Interviewer: The target is a putative pre-16S rRNA nuclease from Chloroflexota. Our nanobody addresses a site formed by a helix, neighbouring strands and loops.

Target sequence: MKLLGLDVGDRRIGVAVSDATGLIATPLEIVHRTSRVQDFRRIASLLREQQAGGLVVGHPLNDDGSASAQAQRIERYVATLAEALRAEGLDVPIIFWDERFSTQRAEEAVALSGRRSRQRRGHIDAVAAAVILQDYLDEQRPPAAPPEEDIS

Starting nanobody: QVQLVESGGGLVQPGGSLRLSCAASGFSEPIFAMAWFRQAPGKEREGVSWLIISGDVTTYVDSVKDRFTISRHNANNTVYLQMNMLKPEDTAIYYCAATVANYFTRNSTFIPYWGQGTQVTVSS

The predicted pose of the binder on its target:
């Protein structure tokens, strides 16, 4: 089952997609936020085009696990998105995933790729979404039967 | 064992109010989201209201917005649905539902934990 990853920012939403086997997350697109109607329509289109069965959304929790003001805004945004998706018959499950370090990892990943500075800024949000989604996918797979951490 | 127990249903006249409660117990993982669903006779079960615990974020279907309020009591894992200005079309069995860990859905098919339901009847 393919998943979309979302990094919801104030002006842009980074989008990533997994492969059908749930092994690899890849940057897909940046949605430049204009209005909720247009933003949600684009996310719905991506879900249909990719035949994705779920969303993984970055969740910037405080260090103690409580919701930051940004996390609360994202929760409200996603709750509204979920309503719009249900109205279009795309009522997929949504997983909130800890993103506290995803932007730094995305910046590191882009820097290692050798992309130009301007291209790096325009690519960062989709890479951050891919880091979030990849982290989720890795925690769901037992790499050669790890016994310990159960993320559910 | 995991339990969601609804209470507070009953018979009420149009324009009246009821407060539903849902007590959650036996969960080994933190509850992430709680919701109220309802099912009227001959209809599919439909969502009414949702609460994401971490941010206290609430949402409602349009038909109950401004009349119903979902809330929780932090100390005892109890969620409430305050229902005001009740109408005959609000007549239904009301179900409490929950997800754990970091999982949120509005689709009843993907919700793992349900209460037994409480009847609300709005009749003149």
């Amino acid at each position: 089952m393919k998943l979309l990853g979302l990094d919801v920012g104030d002006r842009r939403i980074g989008v990533a997609v997994s492969d059908a086997t749930g092994l690899i997350a890849t940057p897909l697109e940046i949605v430049h936020r204009t209005s909720r109607v247009q933003d949600f329509r684009r996310i719905a289109s991506l879900l249909r085009e990719q035949q994705a069965g779920g969303l993984v959304v970055g969740h910037p929790l405080n260090d103690d696990g409580s919701a930051s003001a940004q996390a609360q805004r994202i929760e409200r945004y996603v709750a509204t998105l979920a309503e719009a998706l249900r109205a279009e018959g795309l009522d997929v499950p949504i997983i909130f995933w800890d993103e506290r370090f995803s932007t730094q990892r995305a910046e590191e990943a882009v820097a290692l790729s050798g992309r130009r500075s301007r291209q790096r800024r325009g690519h960062i949000d989709a890479v951050a979404a891919a880091v979030i989604l990849q982290d989720y996918l890795d925690e769901q797979r037992p790499p050669a039967a790890p016994p310990e951490e159960d993320i559910s | 064992q995991v339990q969601l127990v609804e209470s507070g249903g009953g018979l009420v006249q149009p324009g009246g109010s009821l407060r539903l409660s849902c007590a959650a117990s036996g969960f080994s993982e933190p509850i992430f989201a709680m919701a109220w669903f309802r099912q009227a006779p001959g209809k599919e079960r439909e969502g009414v209201s949702w609460l994401i615990i971490s941010g206290d974020v609430t949402t409602y279907v349009d038909s109950v917005k401004d009349r119903f309020t979902i809330s929780r009591h932090n100390a005892n894992n109890t969620v409430y649905l305050q229902m005001n200005m009740l109408k005959p079309e609000d007549t239904a069995i009301y179900y409490c539902a929950a997800t754990v860990a970091n999982y949120f859905t509005r689709n009843s098919t993907f919700i793992p934990y349900w209460g037994q339901g409480t009847q609300v009847t709005v009749s003149s």

How do they meet?

Designer: Numbering sequentially along each chain, the binder's F32 in CDR1 rests on target H59 and F96, while CDR2 gathers around E75 on the target helix. CDR3 pairs backbone to backbone with the target strand at I94 and F96. All structures and outcomes here are computed: a predicted interface decides each verdict, with no experiment behind it.

Interviewer: In CDR2, I52 touches target E75 and F96, and V57 touches target E75 and R76. What does I52→A + V57→I do?

Designer: Predicted binding is far weaker than at the start, and no reliable pose emerges. Alanine may leave a gap over target F96, but the swaps cannot be separated.

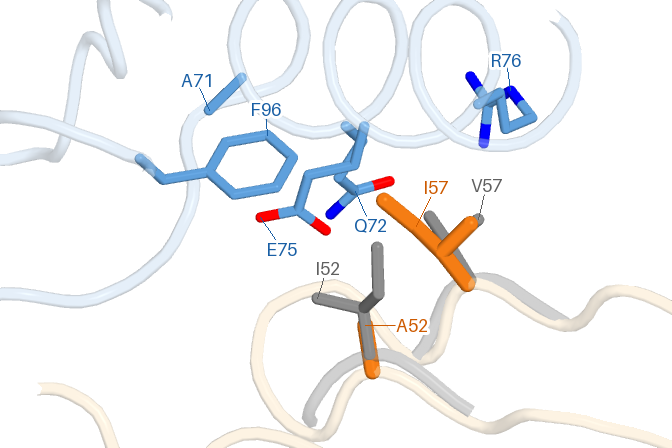
I52→A + V57→I on the earlier pose near target E75, R76 and F96, with old side chains gray, new ones orange and target residues blue. Here and below, any dashes link polar atoms that lie close in one sampled model; only those that persist from model to model count as bonds in the text.

Interviewer: The backbone of binder G55 hydrogen-bonds to target E75. What about G55→S?

Designer: Predicted binding is essentially unchanged, so glycine stays. Serine touches target Q72 and hydrogen-bonds to E75, apparently an even trade.

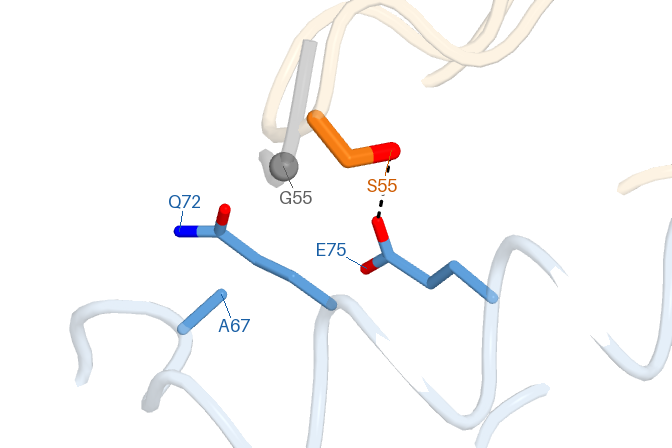
G55→S beside target Q72 and E75.

Interviewer: R106 in CDR3 lies against target A82 and forms a salt bridge with E83. How does R106→Q fare?

Designer: It gives far stronger predicted binding and becomes the best design so far. Glutamine keeps the packing and hydrogen-bonds to target R86. A neutral amide probably suits this mixed-charge patch better than an arginine near another arginine.

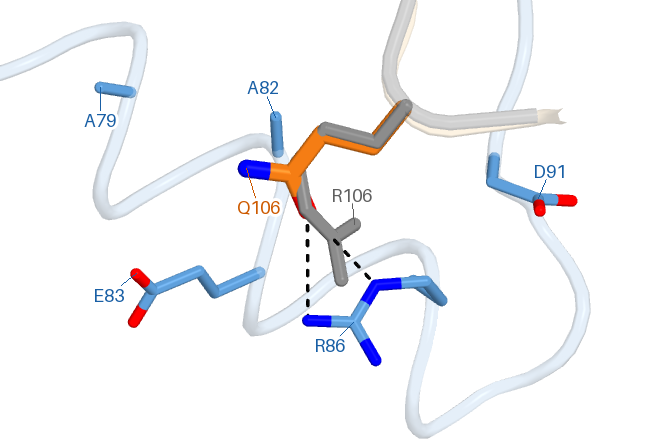
R106→Q beside target A82, E83 and R86.

Interviewer: Binder F104 now sits against target I94 and F96, and binder F110 against target P93. And F104→Y + F110→Y?

Designer: Predicted binding is stronger, and both carry forward. The rings keep their contacts, Y104 also reaches target A79, and binder Q106 hydrogen-bonds to that alanine's backbone. A closer fit to the helix may help, though neither swap can take sole credit.

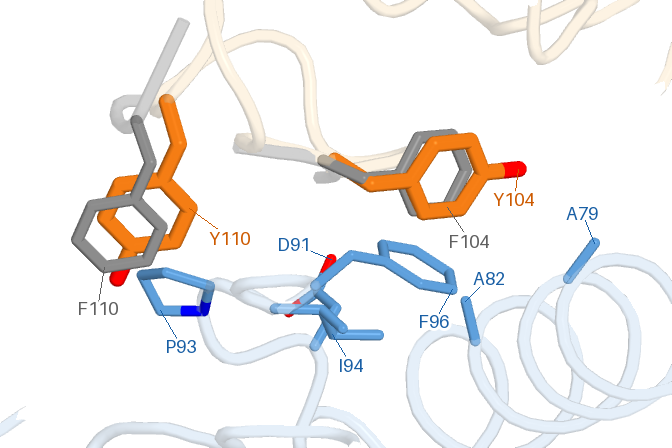
F104→Y + F110→Y with target A79, P93, I94 and F96.

Interviewer: Binder F32 covers target H59 and F96, while binder S54 hydrogen-bonds to target E75. What follows from F32→I + S54→R?

Designer: Far weaker predicted binding. I32 has no stable contact, and R54 turns to target L61, A67 and the G65 backbone. Those additions seemingly cannot replace the original contacts.

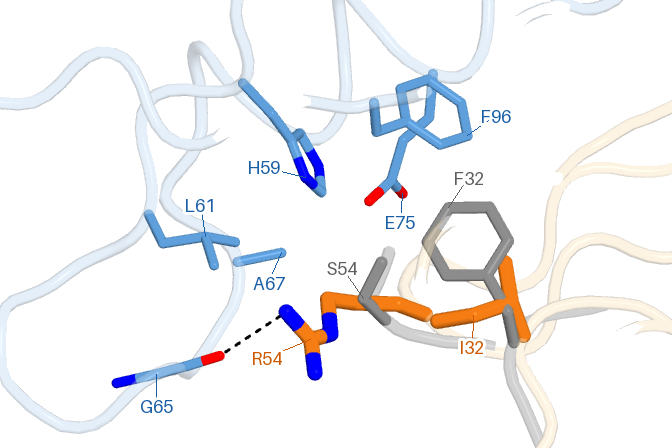
F32→I + S54→R among target H59, L61, G65, A67, E75 and F96.

Interviewer: Suppose it is F32→I + Y104→R, also replacing the ring against target A79, I94 and F96?

Designer: Predicted binding is much weaker, with no dependable pose. Removing both rings from around target F96 plausibly strips away central packing.

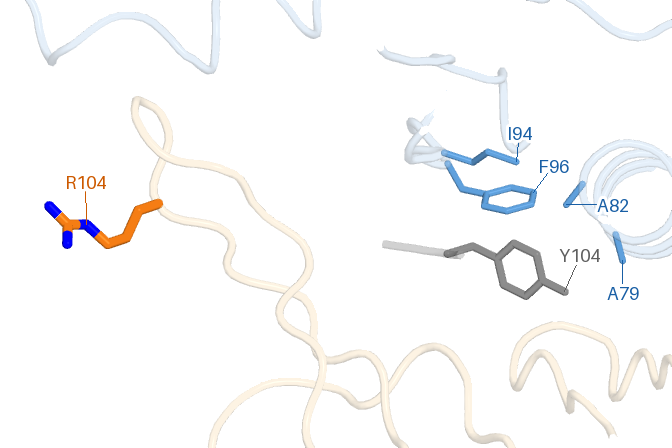
Y104→R on the earlier pose near target A79, I94 and F96.

Interviewer: What about Y104→L alone, at that same patch?

Designer: This design has far weaker predicted binding. Leucine still touches target A79 and F96 and keeps the backbone bond to I94, but no longer packs against it. Binder N102 and Y103 lose contacts too, suggesting that a broad ring helps seat the loop.

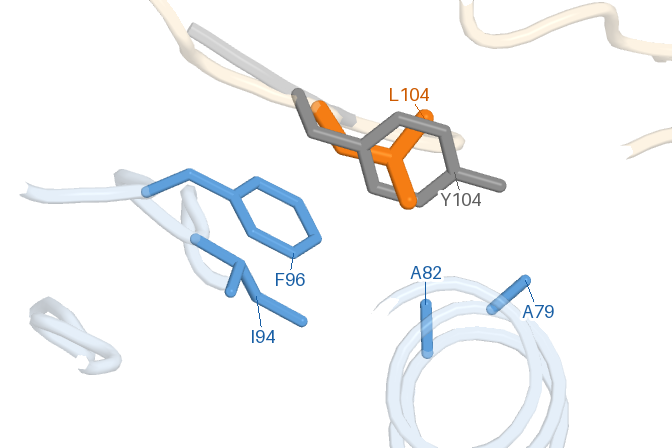
Y104→L beside target A79, I94 and F96.

Interviewer: And Y104→S, putting a small polar residue there?

Designer: Predicted binding is far weaker, and the placement is uncertain. A hydroxyl without the ring presumably leaves the nonpolar patch uncovered.

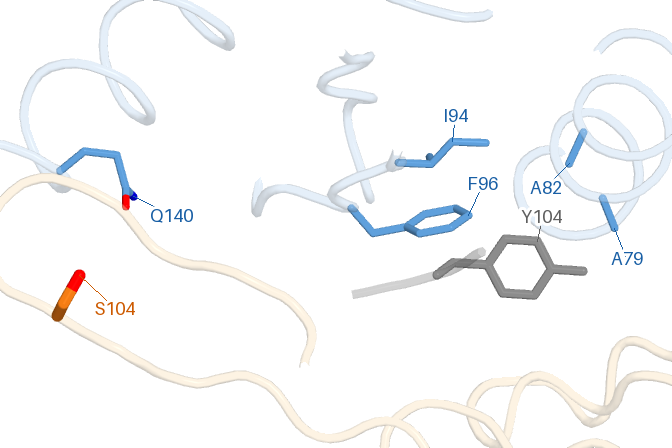
Y104→S on the earlier pose near target A79, I94 and F96.

Interviewer: Binder Q106 rests on target A82 and E83, hydrogen-bonding to R86 and the A79 backbone. What does Q106→F give?

Designer: Much weaker predicted binding. Phenylalanine lies against target A82, E83 and R86 but makes neither hydrogen bond, so packing alone appears insufficient here.

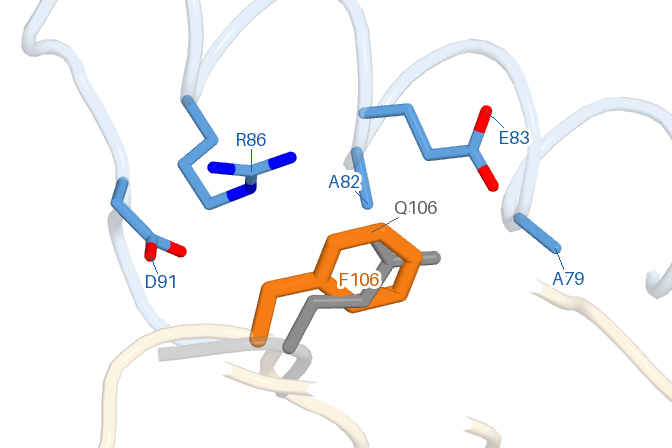
Q106→F beside target A82, E83 and R86.

Interviewer: Binder G55 now bonds through its backbone to target Q72 and E75, and binder Y110 touches target P93. How about G55→T + Y110→H?

Designer: The pair makes predicted binding weaker. H110 still touches target P93, and T55 adds packing on target A67 and E75, but binder F32, I52 and S54 each lose a contact. Threonine may displace CDR2, although histidine could contribute.

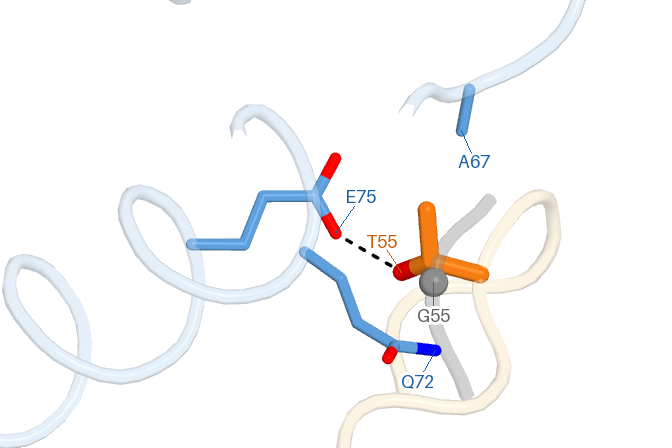
G55→T beside target A67, Q72 and E75.

Interviewer: What happens with F32→D, at the contact with target H59 and F96?

Designer: Predicted binding becomes far weaker, with no trustworthy pose. Burying a carboxylate against the target's phenylalanine is probably costly.

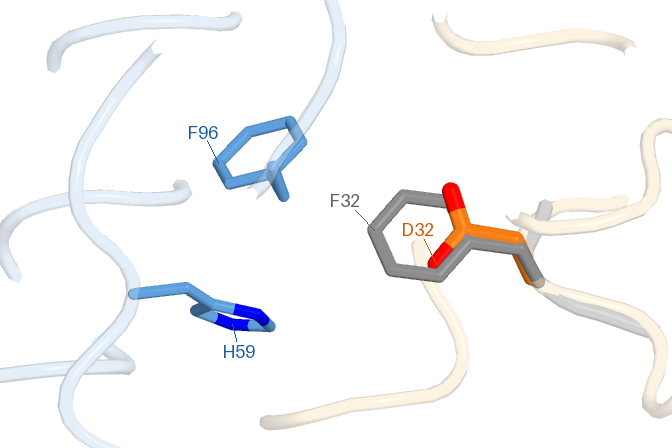
F32→D on the earlier pose near target H59 and F96.

Interviewer: And Y104→R by itself, where tyrosine meets target A79, I94 and F96?

Designer: Far weaker predicted binding, even with binder F32 intact. No pose is reliable, but a flexible, charged side chain seems ill suited to that nonpolar surface.

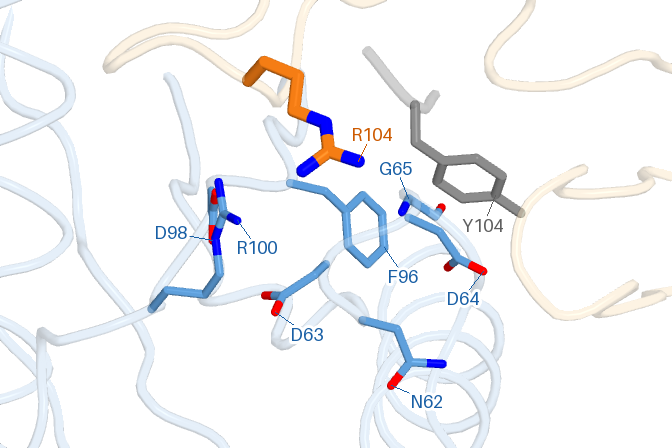
Y104→R on the earlier pose, with target residues including F96, D98 and R100.

Interviewer: Binder Y103 lies over target P93 and I95. What does Y103→L do?

Designer: Predicted binding is stronger, making this the best design so far. Leucine keeps both contacts. Binder N102 gains packing on target F96, and binder Y104 on target A82, although binder N102 and Q106 each lose a hydrogen bond to the target backbone. The smaller side chain may let the loop settle more snugly.

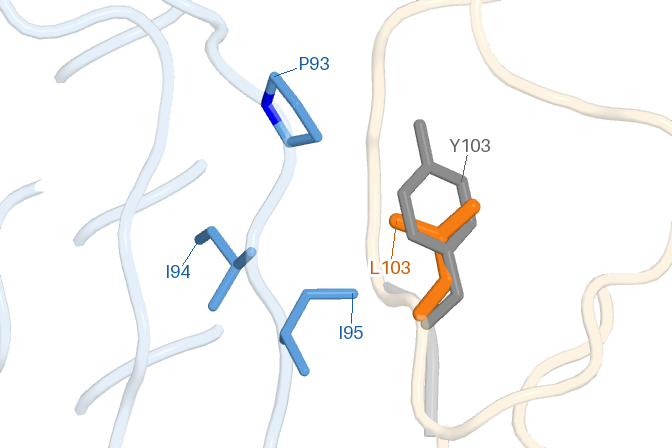
Y103→L beside target P93 and I95.

Interviewer: Binder I52 touches target E75 and F96, and binder N102 both packs and pairs backbones with that F96. What of I52→R + N102→G?

Designer: Against the new best, predicted binding is far weaker. R52 forms a salt bridge with target E75 and G102 keeps the backbone pairing, but neither packs on target F96. Binder S54 and G55 also lose their bonds to target E75. The salt bridge probably cannot repay these losses.

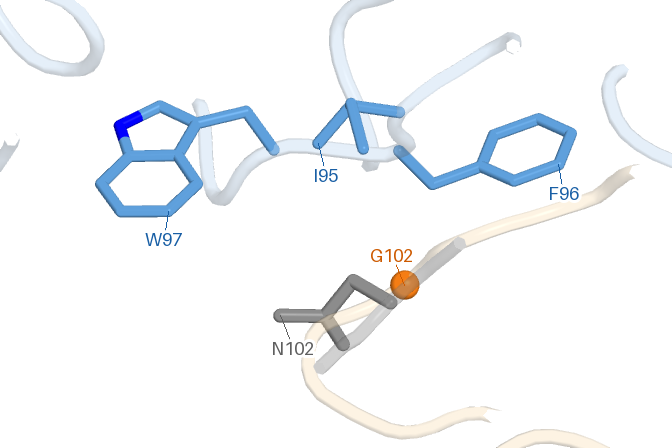
N102→G beside target I95, F96 and W97.

Interviewer: How does F32→N fare, with an amide facing target H59 and F96?

Designer: It gives weaker predicted binding. Asparagine only grazes target F96 and loses H59, likely because it lacks the ring's reach and flat surface.

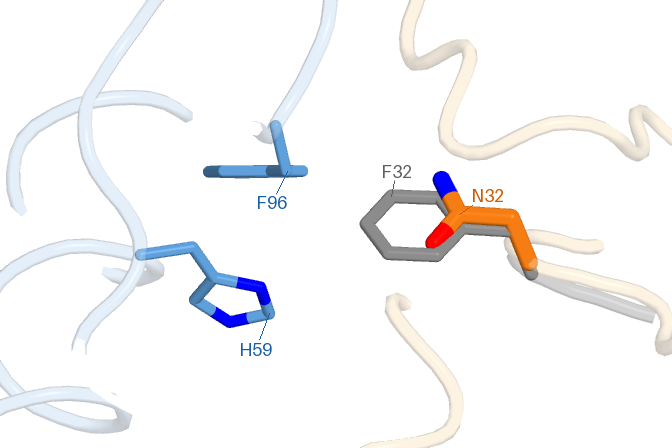
F32→N beside target H59 and F96.

Interviewer: And G55→R, where the backbone bonds to target Q72 and E75?

Designer: Predicted binding comes out weaker. Arginine lies along target A67, Q72 and E75 and forms a salt bridge with E75. However, binder S54 loses its bond to that glutamate and binder F32 leaves target H59, so the bulk may shift its neighbours.

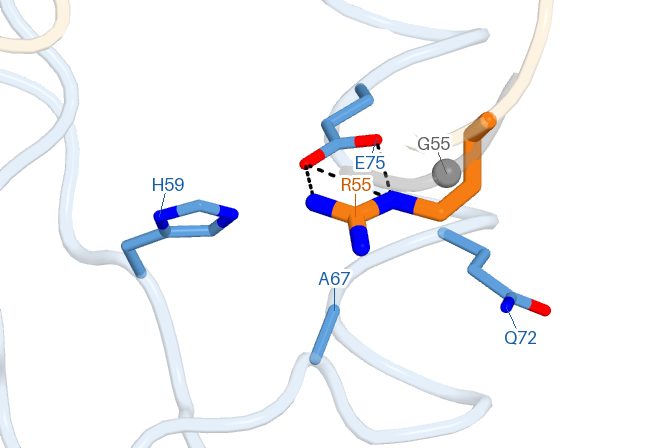
G55→R among target H59, A67, Q72 and E75.

Interviewer: F32→L + N102→L changes two residues touching target F96. What is the result?

Designer: Much weaker predicted binding, without a settled pose. Hydrophobicity alone may not reproduce the original fit, though either swap could be responsible.

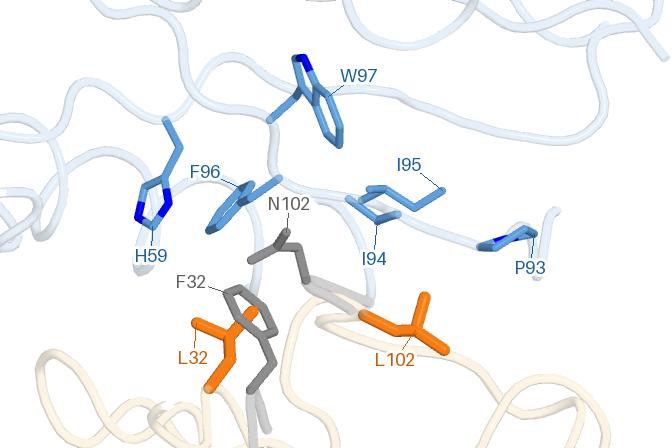
F32→L + N102→L near target H59, I95 and F96.

Interviewer: What about F32→L + G55→I, changing the ring on target H59 and F96 and the glycine by target Q72 and E75?

Designer: Predicted binding is far weaker, and there is no credible pose to explain it. A lost ring and a crowded CDR2 are both plausible causes.

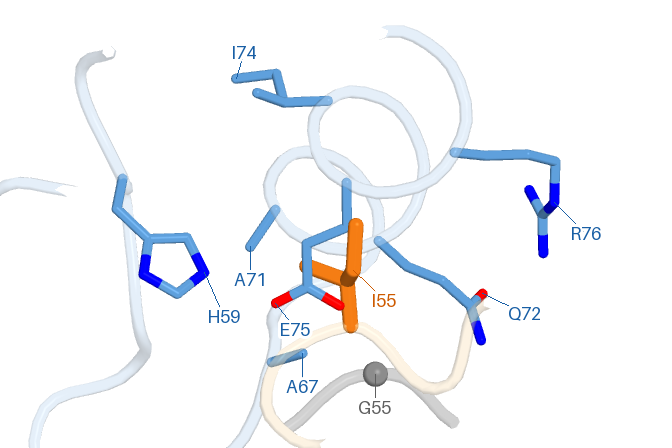
G55→I on the earlier pose near target A67, Q72 and E75.

Interviewer: Which design is best overall?

Designer: The one carrying Y103→L + F104→Y + R106→Q + F110→Y, with a confidently modelled interface and far stronger predicted binding than the start.

Its sequence: QVQLVESGGGLVQPGGSLRLSCAASGFSEPIFAMAWFRQAPGKEREGVSWLIISGDVTTYVDSVKDRFTISRHNANNTVYLQMNMLKPEDTAIYYCAATVANLYTQNSTYIPYWGQGTQVTVSS

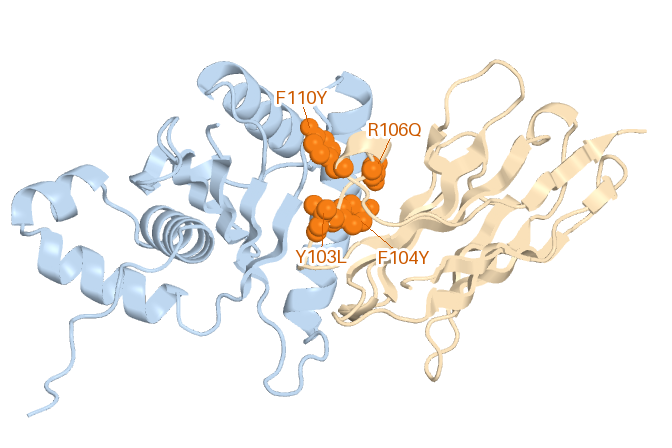
The final complex, with the target pale blue, the binder pale orange and side chains that differ from the start as orange spheres.

Interviewer: So what does this target want from a binder?

Designer: The predictions favor aromatic rings at binder positions 32 and 104 around target F96, supported by binder I52, with the backbones of binder 102 and 104 paired to the target strand. They favor leucine at binder 103 over target P93 and I95, and a neutral hydrogen-bonding glutamine at binder 106 facing target R86. The tyrosines at binder 104 and 110 are supported only as a pair.

In CDR2, they favor a small residue at 55, glycine or serine, and intact hydrogen bonds to target E75. They disfavor non-aromatic replacements at binder 32 or 104, bulk at 55, and arginine or phenylalanine at 106. A new salt bridge to target E75 brings no predicted gain in designs that give up existing packing and hydrogen bonds.